A lone tryptophan, flanked by charged residues, sits in the middle of a largely helical site on the MazG nucleotide pyrophosphohydrolase domain protein. A 91-residue minibinder meets this site with two helices. All structures and binding changes here are computed, and none is confirmed by measurement.

Target sequence: MNLIMEISEFQQKMRDLYIHNDKKRGIHRTSLWLGEEMGELMSELKYSIDKIDKQAVAAEMADIYAWVASLANLLEIDLQSIILNKYDKCPKCNSDPCICEKNLP

Starting binder: SELERQIAEVERQLRELKRQAQEVDGRAMRLASRLEAVEARPGAGDYFRERRELLAEIARLEREFFGIMGRYFALYARALALWAERLRREQ

Predicted complex (target, then binder):
């Protein structure tokens, strides 16, 4: 099955699923759970590259995206709009592709 | 090995702190639901007392949650050091 989803569609899906619980939890506890989920991702990446369970890593990445979407929904931030505005080109050197590392002495 | 024993112990402690955080979060969520019910009836005779008491308990649970997560993240720094040492030994 081919599934193509925009960032905004994913954010709306998370709103449909979780906004009621997200509002009960609030921004601060939600942000701390995102921190915990980053810990879970790092725990899956603690092995040498040939021993990493890619399926477990992918699951943690999806959970991280879900927490970010929950925060965005609570703060009424449109993730797709912000991402496109910020990363049209490198926000530091204004180049696409980025040349920041190539210009270091 | 001693390193593997230390890693197992830290990981056990992290799981326990996560469990404690989930319990506190769940209790705060249930009190938020009760608060919604109280706020739906602002004319009830004990509205202000119940609302004040629920808000105070939710705030207490929020502080407890921050404390648990603070300990979790502090312990996580130790876990990272141990994991880095294991990776170093594998090279």
């Amino acid at each position: 099955m081919n599934l193509i989803m925009e960032i905004s569609e994913f954010q709306q899906k998370m709103r449909d699923l979780y906004i009621h619980n997200d509002k009960k939890r609030g921004i601060h506890r939600t942000s701390l759970w995102l921190g915990e989920e980053m810990g879970e991702l790092m725990s899956e990446l603690k092995y040498s590259i040939d021993k990493i369970d890619k399926q477990a890593v992918a699951a943690e990445m999806a959970d991280i995206y879900a927490w970010v979407a929950s925060l965005a929904n609570l703060l009424e931030i449109d993730l797709q709009s912000i991402i496109l505005n910020k990363y049209d080109k490198c926000p530091k050197c204004n180049s696409d592709p980025c040349i920041c590392e190539k210009n270091l002495p | 090995s001693e390193l593997e024993r230390q890693i197992a112990e830290v990981e056990r402690q992290l799981r326990e702190l996560k469990r404690q955080a989930q319990e506190v979060d769940g209790r705060a969520m249930r009190l938020a639901s009760r608060l919604e019910a109280v706020e739906a009836r602002p004319g009830a005779g004990d509205y202000f007392r119940e609302r004040r008491e629920l808000l105070a308990e939710i705030a207490r649970l929020e502080r407890e949650f921050f404390g648990i997560m603070g300990r979790y993240f502090a312990l996580y720094a130790r876990a990272l050091a141990l994991w880095a040492e294991r990776l170093r030994r594998e090279q």

Each candidate makes swaps in the incumbent, the best binder so far, and is compared with it.

## Candidate 1: A32Y/Y76M

Binder A32 touches target K24, while Y76 rests on target G39 and M42 and hydrogen-bonds to the G39 and S43 backbone. How would binding shift with A32Y/Y76M?

Result: It would probably not shift, so the incumbent stays. Y32 still touches target K24, M76 keeps only G39, and binder L80 and W83 pick up M42, perhaps offsetting the lost hydrogen bonds.

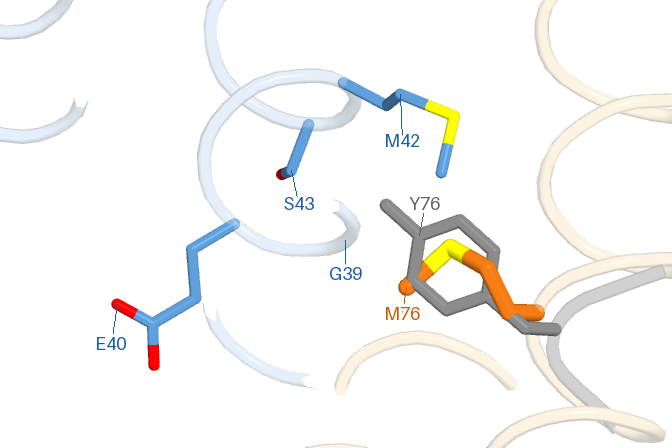
Y76M near target G39, M42 and S43, with the old side chain gray, the new one orange and target residues blue. These views use one predicted model apiece and draw its polar contacts as dashes; only those that persist from model to model count as bonds in the text.

## Candidate 2: M29R/E62Q

Binder M29 lies against target N21, K24 and R25, and E62 forms a salt bridge with target R29. Can M29R/E62Q be regarded as beneficial?

Result: No, it is predicted to be highly detrimental. No reliable pose emerges. Adding a positive charge and removing a negative one probably suits this basic patch poorly.

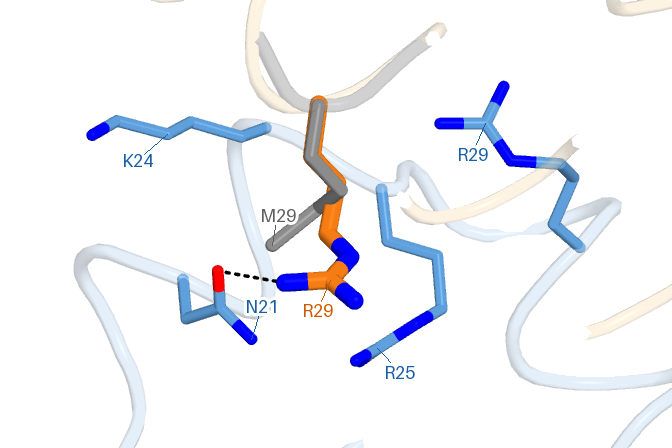
M29R beside target N21, K24, R25 and R29.

## Candidate 3: E11D/D25V

Binder E11 pairs with target K46, while D25 bridges target R25 and R29 and touches W33. Is E11D/D25V favourable or unfavourable for binding?

Result: Strongly unfavourable, as modelled. The binder cannot be placed with confidence. Valine cannot form salt bridges, a plausible cause, though the swaps are not separated.

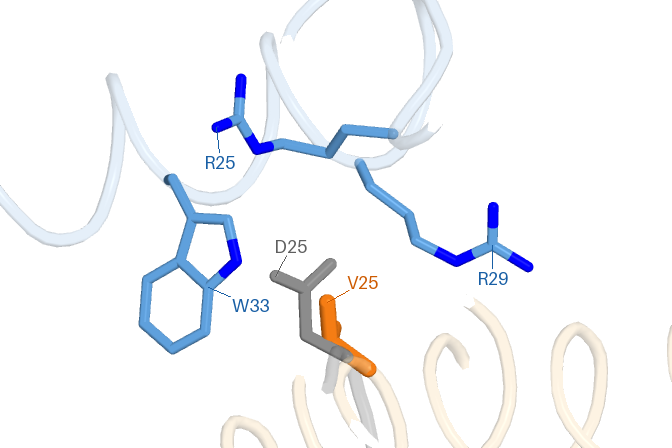
D25V among target R25, R29 and W33.

## Candidate 4: E11Q/F65L

Binder E11 pairs with target K46, and F65, on the second helix, sits against target R29, L32 and W33. Briefly, what does E11Q/F65L do to binding?

Result: It is predicted to impair it severely. The pose is uncertain. Losing the charge, the broad aromatic face or both could be responsible.

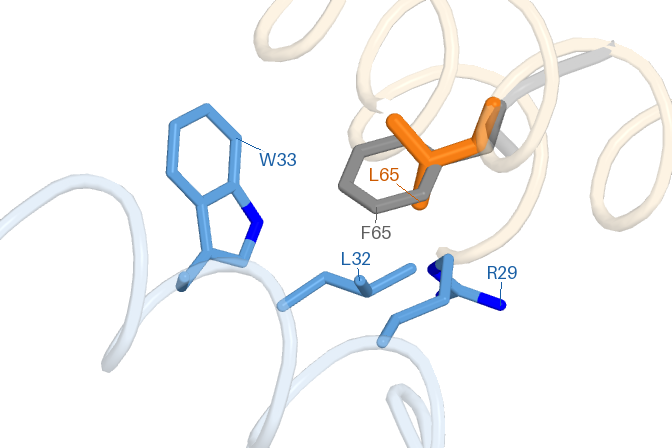
F65L laid onto the earlier design's pose, with target R29, L32 and W33.

## Candidate 5: K18Y/F73Y

Binder K18 forms salt bridges with target E36 and E40, and F73 covers target G35. How would binding shift with K18Y/F73Y?

Result: It would likely weaken. Y18 touches target W33 and E36, while Y73 keeps G35 and adds L32, hydrogen-bonding to its backbone. These gains may not repay the lost salt bridges.

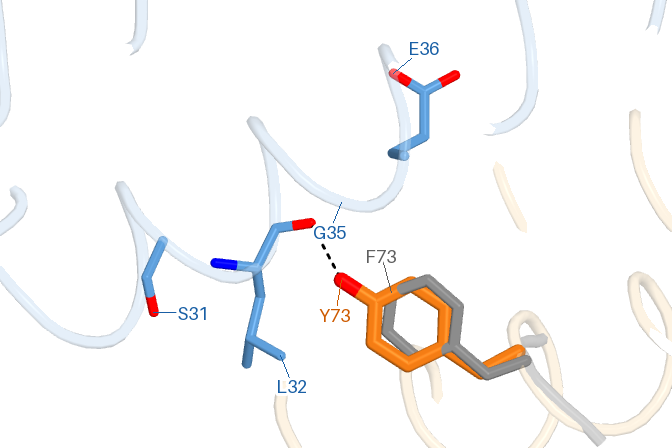
F73Y near target S31, L32, G35 and E36.

## Candidate 6: Q22Y/A28E

On the binder's first helix, Q22 leans on target W33 and A28 grazes target R29. Can Q22Y/A28E be regarded as beneficial?

Result: No, it is computed to be detrimental. Y22 keeps target W33 and E28 gains a salt bridge with R29, while binder Y76 loses its bond to target S43. These contacts do not clearly explain the decline.

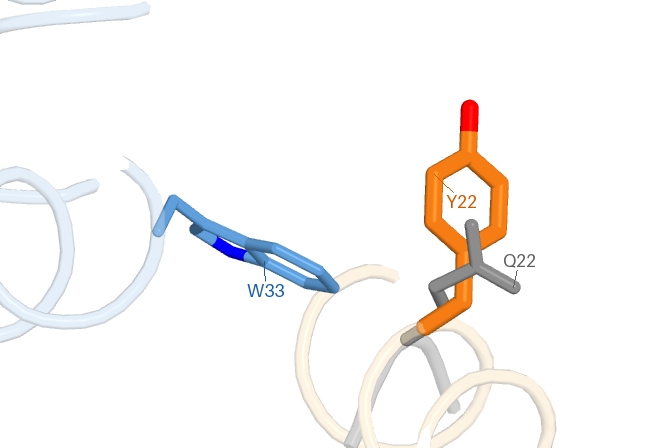
Q22Y beside target W33.

## Candidate 7: F73V/W83Y

Binder F73 covers target G35, and W83 lies against target S43 and K46. Is F73V/W83Y favourable or unfavourable?

Result: Neither; the prediction looks neutral. V73 makes no lasting contact, but Y83 touches target M42, S43 and K46 and hydrogen-bonds to S43. Binder I7, E11 and L80 also gain contacts there, so gains and losses may cancel.

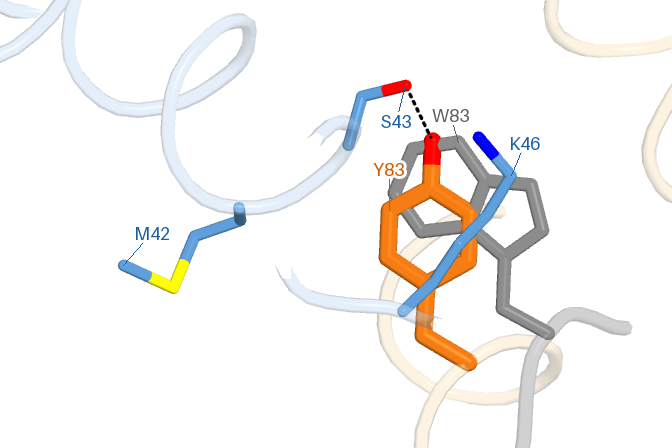
W83Y with target M42, S43 and K46.

## Candidate 8: L87H

Near the binder's C-terminus, L87 only brushes the target loop at S48. Briefly, what does L87H do to binding?

Result: No effect is predicted. H87 has no stable partner, suggesting that this edge position contributes little.

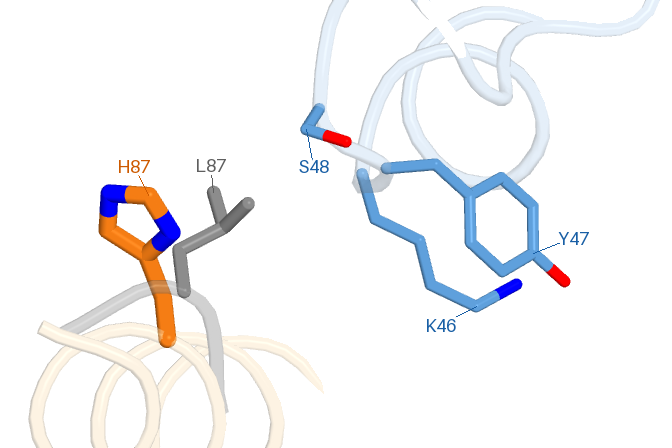
L87H near target K46, Y47 and S48.

## Candidate 9: A21Y

Binder A21 sets its methyl group against target W33. How would binding shift with A21Y?

Result: It would likely weaken greatly. No dependable pose is found. As this swap stands alone, the loss belongs to it, and the likely reason is too little room beside the tryptophan.

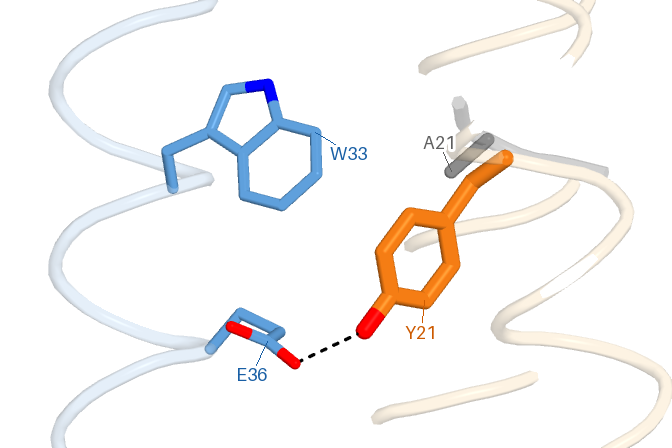
A21Y beside target W33 and E36.

## Candidate 10: E11D/D25H

Binder E11 pairs with target K46, and D25 with target R25 and R29, next to W33. Can E11D/D25H be regarded as beneficial?

Result: No, it is expected to be detrimental. D11 keeps its salt bridge. H25 touches target R25 and W33 and hydrogen-bonds to R29, but both arginine salt bridges disappear. Candidate 3 shares E11D and fares worse, suggesting that histidine replaces part of the aspartate's polar role where valine cannot.

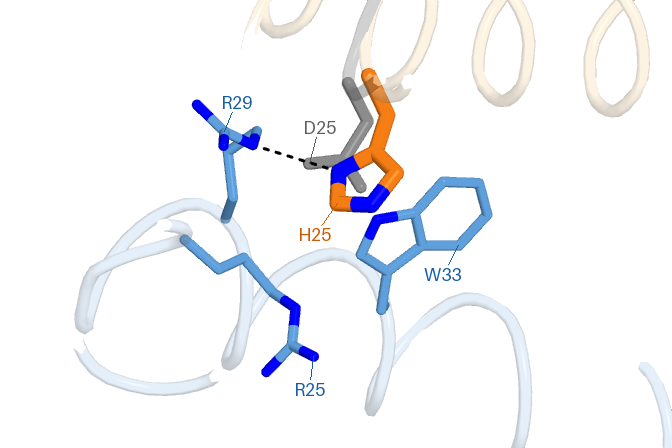
D25H among target R25, R29 and W33.

## Candidate 11: A28I/S33D

Binder A28 scarcely reaches target R29, and S33 hydrogen-bonds to target K24. Is A28I/S33D favourable or unfavourable?

Result: Favourable in the prediction, and it becomes the incumbent. I28 rests on target R29, and D33 forms a salt bridge with K24. Binder F66 also settles against R29 as E62 eases away. Both the larger nonpolar surface and the added charge plausibly help, but neither is isolated.

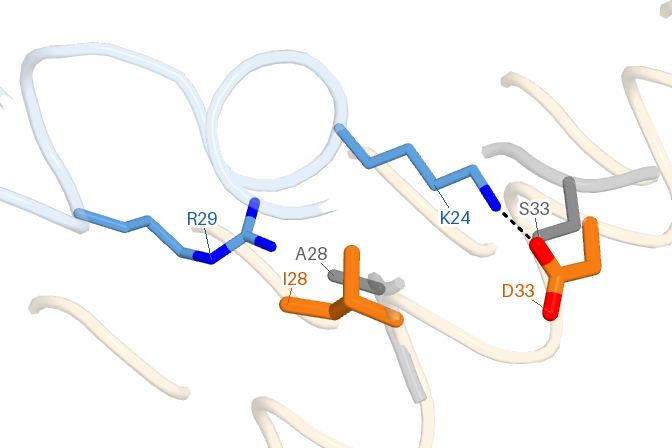
A28I/S33D with target K24 and R29.

## Candidate 12: Q22F/F65Y

Binder Q22 and F65 both touch target W33, and F65 also meets R29 and L32. Briefly, what does Q22F/F65Y do to binding?

Result: It impairs modelled binding severely. Both new rings keep the old partners, and Y65 adds a hydrogen bond to target W33, so the contacts leave the loss unexplained. Crowding or the cost of burying a hydroxyl is possible.

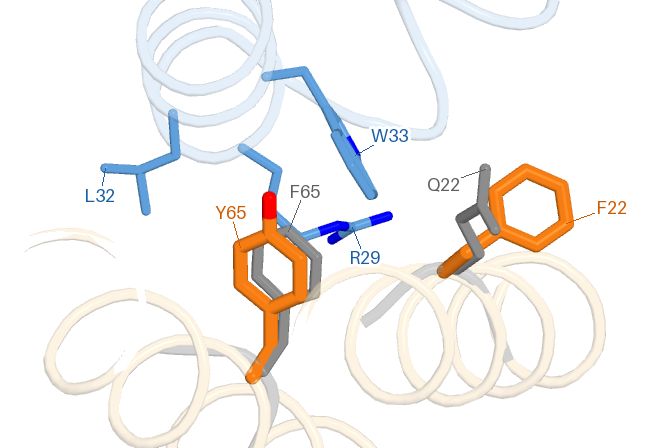
Q22F/F65Y around target R29, L32 and W33.

## Candidate 13: F66S

Binder F66, on the second helix, now lies against target R29 and L32. How would binding shift with F66S?

Result: It would probably strengthen, and the swap is carried forward. S66 hydrogen-bonds to target H28, binder D25 gains a hydrogen bond to target W33, and binder E62 again lies close against R29. Removing the ring may let its neighbours seat better.

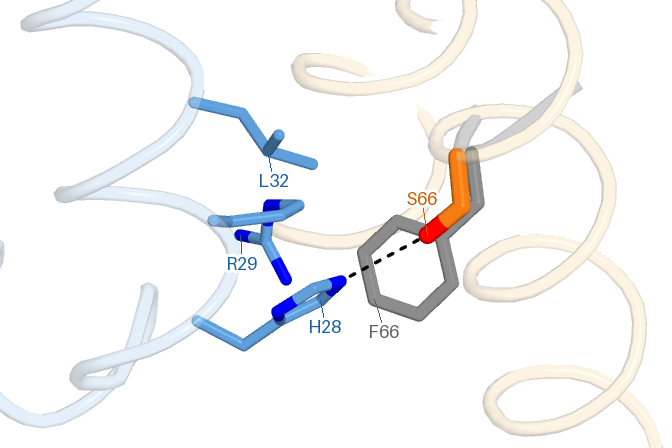
F66S near target H28, R29 and L32.

## Candidate 14: A74R/Y76M

Binder A74 has no lasting target contact, while Y76 touches target G39 and M42 and bonds to the G39 backbone. Can A74R/Y76M be regarded as beneficial?

Result: Yes, it is predicted to be beneficial, and both swaps join the incumbent. R74 finds no stable partner and M76 touches only target G39, so the contacts do not account for the gain. Y76M also appears in the neutral Candidate 1, and cannot take the credit alone.

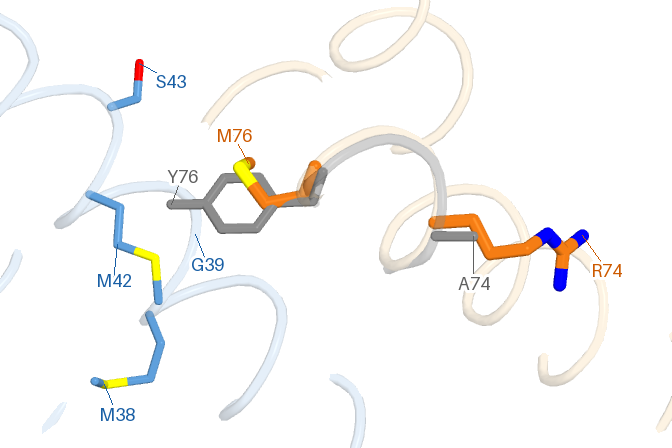
A74R/Y76M with target M38, G39, M42 and S43.

## Candidate 15: A21V/M69Y

Binder A21 meets target W33, and M69 spans target L32 and E36. Is A21V/M69Y favourable or unfavourable?

Result: Strongly unfavourable, as computed. V21 still meets target W33, while Y69 keeps L32 but loses E36. Excess bulk would fit the A21Y outcome, although either swap could be responsible.

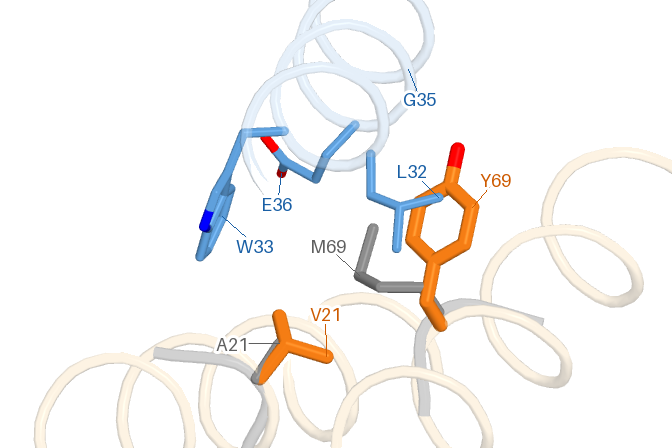
A21V/M69Y beside target L32, W33, G35 and E36.

## Candidate 16: A37E/R86N

Binder A37 makes no regular target contact, and R86 sits near the similarly charged target K46. Briefly, what does A37E/R86N do to binding?

Result: No effect is expected, and the incumbent stays. Neither new residue holds a target contact. The like-charge pairing disappears, so it probably costs little.

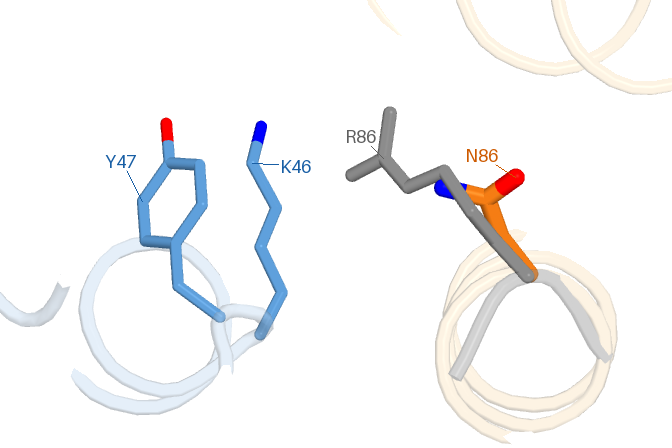
R86N near target K46 and Y47.

## The overall best

The best design is Candidate 14, which carries A28I/S33D/F66S/A74R/Y76M and is predicted to bind far better than the start.

Final binder: SELERQIAEVERQLRELKRQAQEVDGRIMRLADRLEAVEARPGAGDYFRERRELLAEIARLEREFSGIMGRYFRLMARALALWAERLRREQ

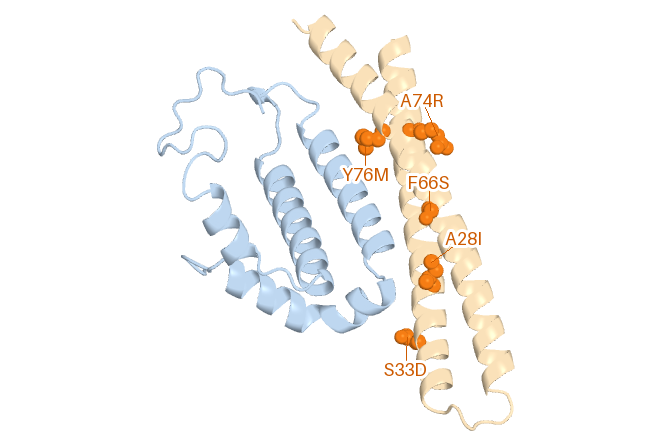
The whole final complex, with the target pale blue, the binder pale orange and side chains that differ from the start as orange spheres.

## What this target wants

The predictions favour a close fit around target L32 and W33: a small alanine at binder position 21, with Q22, F65 and M69 retained. Nearby, position 66 does better with a small polar serine than with phenylalanine.

They also favour matching charges. Binder D25, D33 and E62 face the basic patch of target K24, R25 and R29, with nonpolar I28 and M29 alongside. Binder K18 answers target E36 and E40, and binder E11 answers K46. Much of this evidence comes from paired swaps, so individual contributions remain uncertain.

Binder positions 76, 83, 86 and 87 look more forgiving. The predictions argue against adding bulk around the target tryptophan, replacing F65 with leucine or tyrosine, and giving up the central salt bridges, even when the replacement brings a new hydrogen bond.